A binder for this site on an EVE domain-containing protein from Streptomyces must satisfy two kinds of chemistry at once. Along a short helical stretch and its neighbouring loops, acidic side chains that favor water or a positive partner lie beside a tryptophan and leucines that favor burial.

The target sequence is: MTIVQNWIYCLRPAQTLMDGELATKEWVSALSETLPDRELCLAARRYMEPGDRVWFYFATPVREIAALAEVRSAPYELPGGSGPRWKVAVALDPHATSALCDQPVPLVALANQHPQGVFRATAADLALLEAHAGLRRERAA

The starting binder, a 113-residue nanobody, is: DVQLVESGGGLVQPGGSLRLSCAASESISSIRVMAWYRQGPGEQRELVAVIRSTGRTAYADSVKGRFTISRDNAKNMVYLLMSNLRPEDTAVYYCNRNINGPWGQGTQVTVSS

Here is the predicted structure of the unmutated complex.
Amino acid sequence: MTIVQNWIYCLRPAQTLMDGELATKEWVSALSETLPDRELCLAARRYMEPGDRVWFYFATPVREIAALAEVRSAPYELPGGSGPRWKVAVALDPHATSALCDQPVPLVALANQHPQGVFRATAADLALLEAHAGLRRERAA
Amino acid sequence: DVQLVESGGGLVQPGGSLRLSCAASESISSIRVMAWYRQGPGEQRELVAVIRSTGRTAYADSVKGRFTISRDNAKNMVYLLMSNLRPEDTAVYYCNRNINGPWGQGTQVTVSS
């Protein structure tokens, strides 16, 4: 039985994703609605697996989780000697992201009041996130 | 099925300006996102700018500060004002709500000295 991991992925307002896309709430939301099958390239944790979920936390001044993506690749490394950097392809979930943009999960509702980097969601935070995203939980018995 | 007709393209020198227009066959007032895309020679179609029904906008990093998207719901029009044009802005420009919809012919923008 494979358990889907749920990652909270922190994005800063001026950050650019690995594929050059802006990491703002407005641009990520626009991508999900206008390019729904588009895969984005993220810096990865080595233990991310295809099917994992990535919940985007937009840092100060936004301070909200307002987008969801699914990991579509195993972590891979770029060739060319820039030093090792693990990457994954993710696909934005247009329906969940639309629901989250309408009713985002604010920082004050999360267990971790100082989110940074990439970390696993707690069970309590995940329940809240899924409710806001309009998700039906799908887990192996 | 919404029909979209792009116009306003042309040949312009670097640093110049153009205003593109997108005429919709149906009301756009309930359409959540309208967008401009472009496709350069030998390139894939890329998202350039979006405008939401709320009036909020977002731009690709390569055009931010130079391009302005606007919408006129009463006229069923979406516009792209392009200023300080560069040769890399050369592309066919398309208006649509998402990349999976039917495409119009687009409007050619050529920035050449």

Numbering is sequential along each chain and follows no antibody scheme. All structures and effects on binding are computed predictions, not measurements.

At the start, binder R32 and R52 form salt bridges with target E33, and binder R56 forms one with target E26. Binder L47 lies against target W27, L31, T34 and L35, while binder Y37 and I99 hydrogen-bond to the backbone of target T34. Each design is compared with the baseline, the best design so far.

## Design 1: V33I

Consider V33I, in CDR1, which is predicted to help binding. Valine rests against target E33, while isoleucine, one carbon larger, also reaches T34. A fuller nonpolar fit against the helix is the likely reason, and I33 enters the baseline.

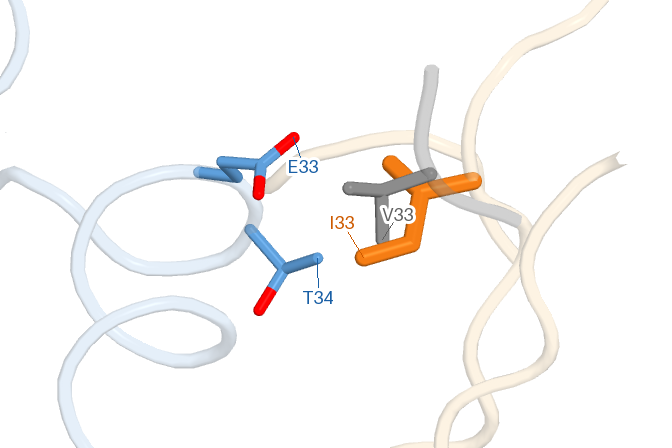
V33I beside target E33 and T34, with the old side chain gray, the new one orange and target residues blue. These views use one predicted model apiece and draw its polar contacts as dashes; only those that persist from model to model count as bonds in the text.

## Design 2: S30G and I33V

Given S30G and I33V, predicted binding drops. Binder position 30 makes no lasting contact in either form. Valine still meets target E33 and T34, but binder Y37 loses target L35 as binder A58 gains target E26. Simply reaching T34 therefore seems insufficient, although the glycine may share the blame. Neither change is kept.

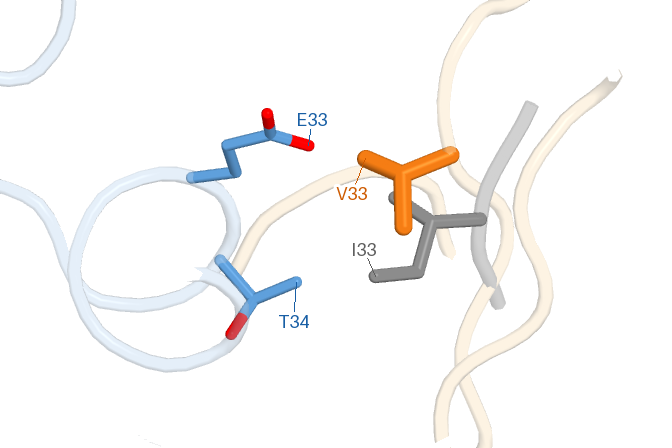
I33V beside target E33 and T34.

## Design 3: R52M and Y59M

Together, R52M and Y59M in CDR2 sharply lower predicted affinity. Binder R52 hydrogen-bonds to target S29 and pairs with E33, whereas binder Y59 only grazes target L22 and W27. The variant cannot be placed reliably, so its contacts are unknown, but the lost charge is the likelier cause. The baseline stands.

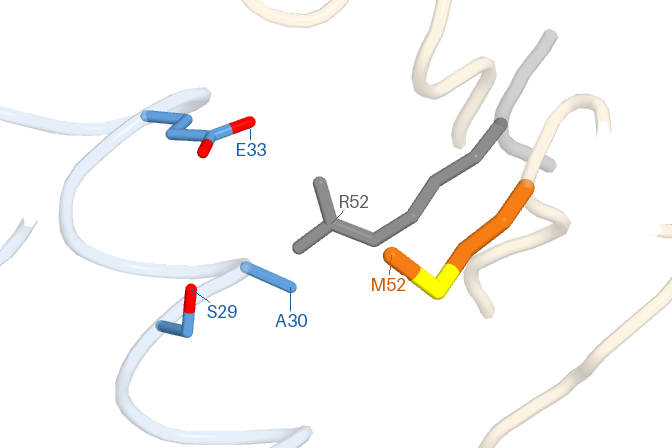
R52M with target S29, A30 and E33.

## Design 4: I33T

Take I33T, which hurts modelled binding. Threonine trades isoleucine's packing against target E33 and T34 for a hydrogen bond to E33, and binder R32 loses its salt bridge to that glutamate. The new polar contact apparently does not repay these losses, and isoleucine stays.

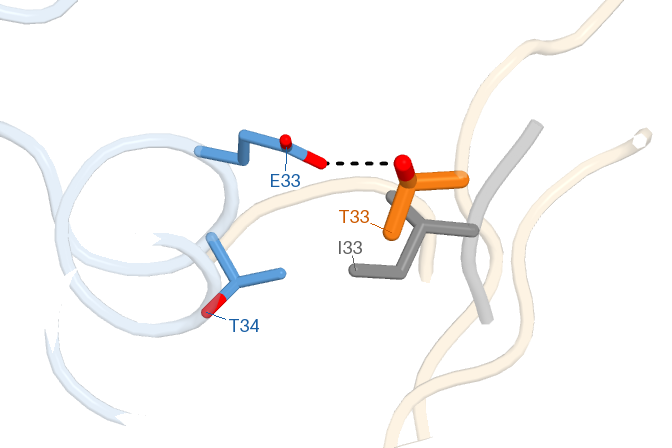
I33T beside target E33 and T34.

## Design 5: N98M and N100G

With N98M and N100G in CDR3, expected binding falls steeply. In the baseline, binder N98 lightly touches target E33 and T34, and binder N100 brushes target P36 and D37. The variant has no dependable pose, and such light contacts do not explain why. An altered loop shape is one possibility. Both changes are dropped.

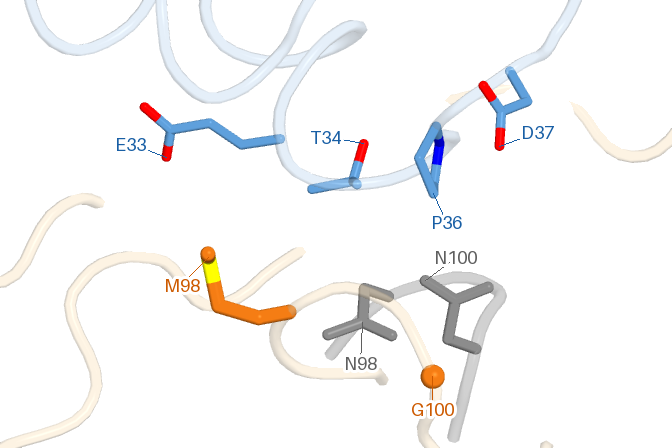
N98M and N100G with target E33, T34, P36 and D37.

## Design 6: R32N and A35L

The CDR1 pair R32N and A35L greatly lowers computed affinity. Asparagine lacks the charge for arginine's salt bridge to target E33, and leucine may be too bulky where alanine fits against target T34. With no trustworthy pose, either explanation remains possible. The baseline is retained.

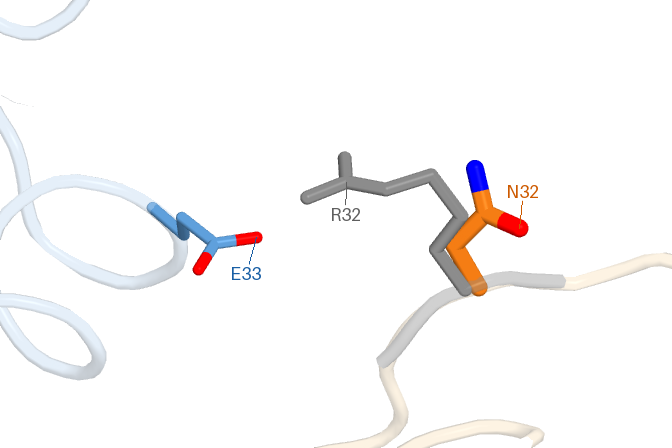
R32N near target E33, with the variant laid onto the earlier design's pose.

## Design 7: R52Q and I99F

Next come R52Q and I99F, predicted to hurt binding severely. Glutamine can form hydrogen bonds but cannot replace arginine's charge at target E33. In CDR3, phenylalanine might crowd the spot where isoleucine meets target L35 and P36 and bonds through its backbone to T34. The variant's placement is too uncertain to confirm either idea, and it is discarded.

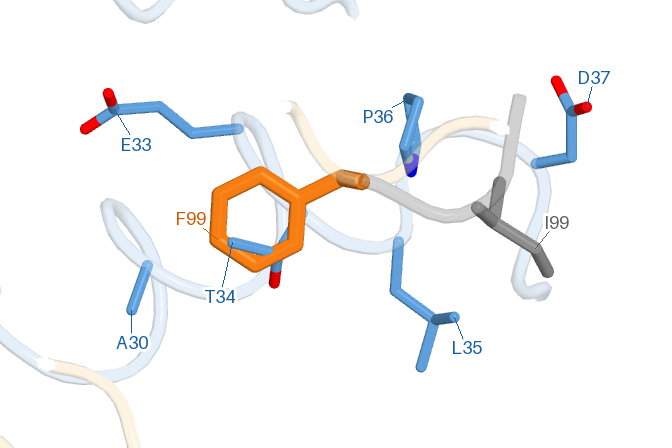
I99F with target A30, E33, T34, L35, P36 and D37, the variant laid onto the earlier design's pose.

## Design 8: A58G and N100Y

Given A58G and N100Y, predicted binding drops sharply. Without its methyl group, binder position 58 in CDR2 only skims target W27, and the tyrosine loses asparagine's faint contact with target P36 and D37. Binder I33 gains target A30, evidently without compensating. Poorer cover of the tryptophan may matter, but neither change is isolated, and neither is kept.

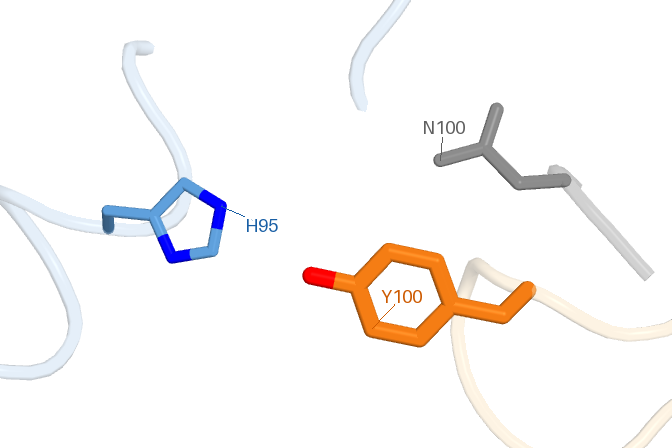
N100Y and target H95, with the old binder laid onto the new pose.

## Design 9: Y59F and I99V

Together, Y59F and I99V raise predicted affinity. Phenylalanine grazes target L22 and W27 just as tyrosine does. Valine gives up isoleucine's backbone hydrogen bond to target T34 and its packing against L35 and P36, and merely brushes E33. These contacts do not explain the gain. Both changes join the baseline.

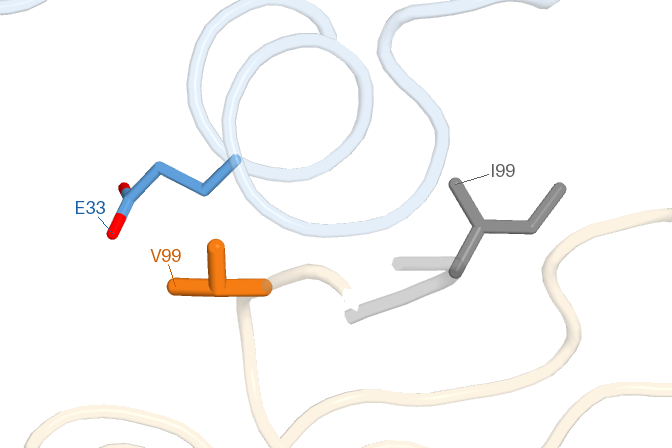
I99V near target E33, with the old binder laid onto the new pose.

## Design 10: V99A and G101A

Consider V99A with G101A, a pair that helps modelled binding. Binder A99 recovers the backbone hydrogen bond to target T34 and the contact with L35, while binder position 101 has no stable contact before or after. A small side chain may let CDR3 settle, or replacing glycine may stiffen it. Both changes carry forward.

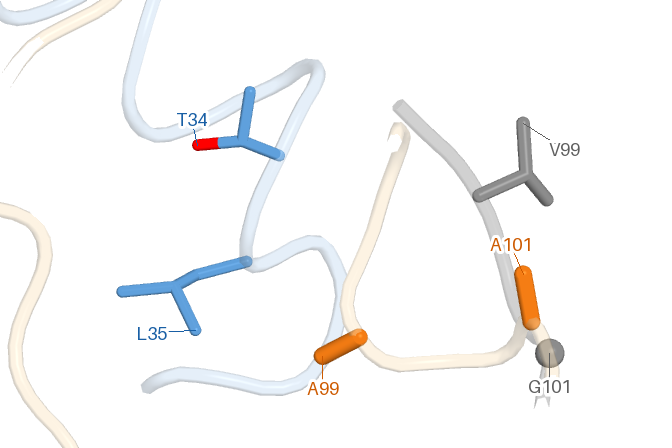
V99A and G101A with target T34 and L35, the old binder laid onto the new pose.

## Design 11: R52D and A58G

With R52D and A58G, expected binding falls far below the baseline. No reliable pose emerges. Aspartate would put a negative charge where arginine engages target S29 and E33, and glycine removes the methyl that meets target W27. Repulsion and lost packing could both contribute, and the pair is dropped.

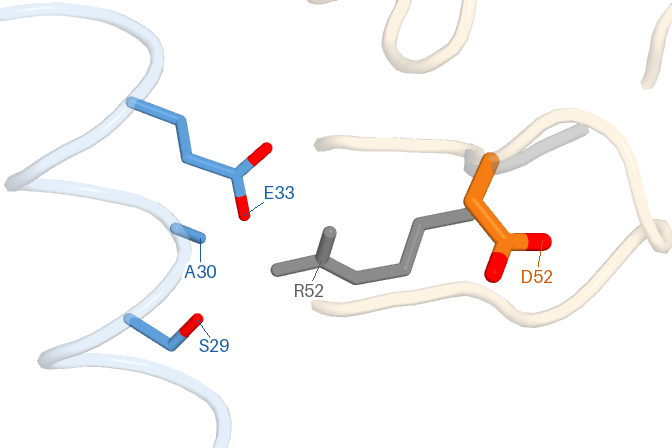
R52D with target S29, A30 and E33, the variant laid onto the earlier design's pose.

## Design 12: A58P

A58P leaves predicted affinity about unchanged. Proline keeps alanine's contact with target W27 and adds E26, while binder V50 loses target A30. The gain and loss may cancel, and the baseline keeps alanine.

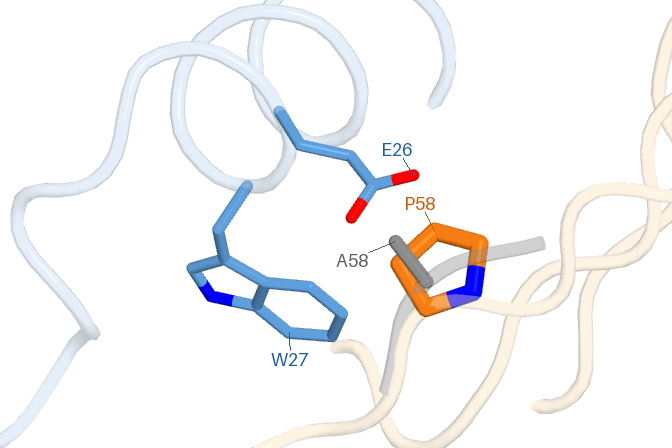
A58P beside target E26 and W27.

## Design 13: F59M

Take F59M, which makes little difference to computed binding. Both side chains only skim target L22 and W27, suggesting that a ring is not required here. Binder R56 loses its salt bridge to target E26 at no evident net cost. Phenylalanine stays.

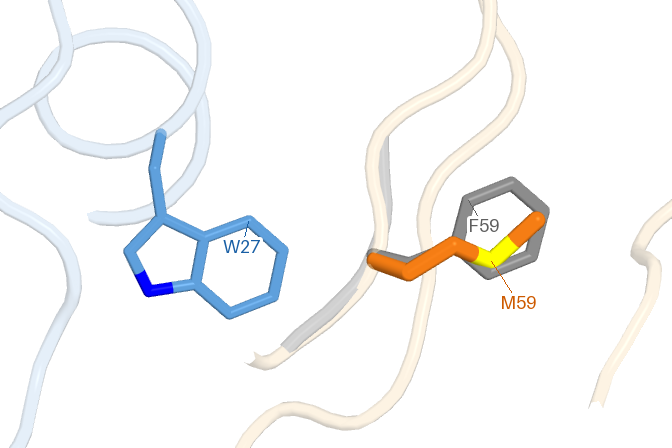
F59M beside target W27.

## Design 14: I33V and F59Y

Given I33V and F59Y, predicted binding drops. Isoleucine sits against target A30, E33 and T34, whereas valine scarcely reaches the last two. Tyrosine keeps the light contacts of phenylalanine, and binder R56 again loses target E26. Weaker packing at binder position 33 fits the earlier designs, though F59Y may contribute. The baseline holds.

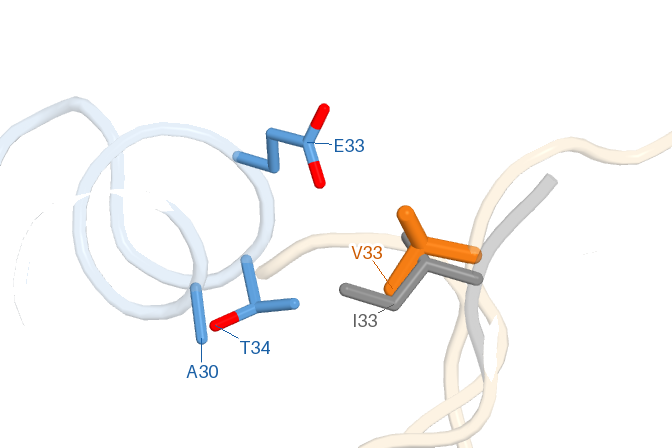
I33V with target A30, E33 and T34.

## Design 15: N100R

N100R keeps modelled affinity roughly level. Where asparagine only brushes target P36 and D37, arginine lies against the proline and forms a salt bridge with the aspartate. The cost of desolvating and ordering a long charged side chain may offset these contacts. The change is not adopted.

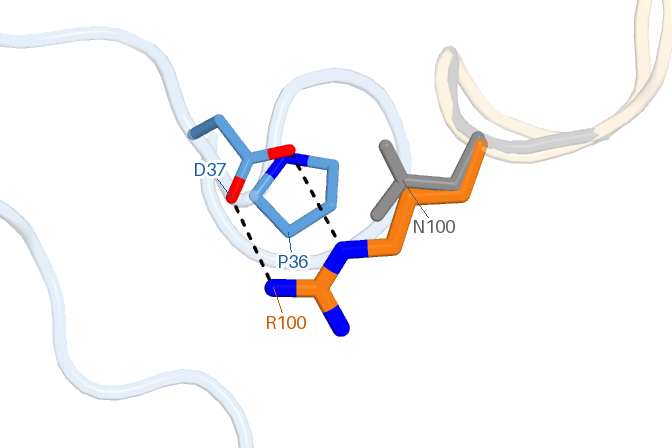
N100R beside target P36 and D37.

## Design 16: R52S

Consider R52S, which is predicted to hurt binding greatly. Serine loses both the hydrogen bond to target S29 and the salt bridge to E33, and binder I33 and A35 lose their packing against target T34. This single change isolates the arginine's importance and suggests that it also holds nearby contacts in place. Arginine stays.

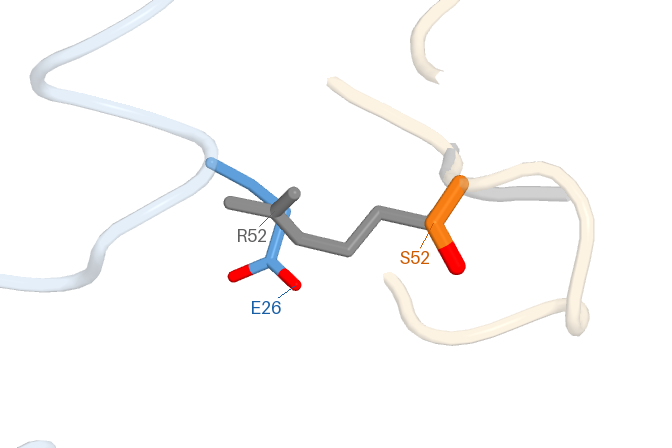
R52S and target E26, with the old binder laid onto the new pose.

## What the site favors

Design 10 is the best overall, with predicted binding far better than at the start. It carries V33I, Y59F, I99A and G101A.

Its sequence is: DVQLVESGGGLVQPGGSLRLSCAASESISSIRIMAWYRQGPGEQRELVAVIRSTGRTAFADSVKGRFTISRDNAKNMVYLLMSNLRPEDTAVYYCNRNANAPWGQGTQVTVSS

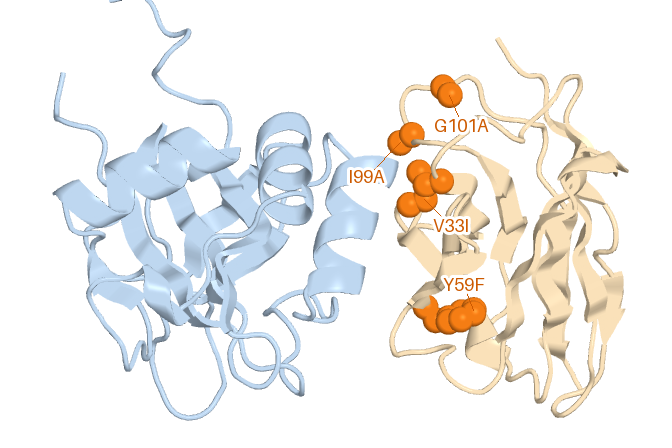
The final complex, with the target pale blue, the binder pale orange and side chains that differ from the start as orange spheres.

The predictions favor arginine at binder position 52, facing target S29 and E33, as every design that replaces it fares far worse. At binder position 33 they favor isoleucine over the smaller valine or the polar threonine. Around these, binder A35, Y37 and N98 meet target T34, binder L47 and V50 cover the helix's nonpolar surface, and binder A58 and A60 rest against target W27. In CDR3, the favored combination is A99, bonded through its backbone to target T34, with A101.

Proline at binder position 58, methionine at 59 and arginine at 100 are tolerated without predicted gain, so an added contact is not necessarily an improvement. The predictions argue most clearly against removing binder R52. Less certainly, because these changes appear only in pairs, they argue against glycine at binder position 58, loss of the charge at 32, glycine or tyrosine at 100, and bulkier side chains at 35, 98 and 99.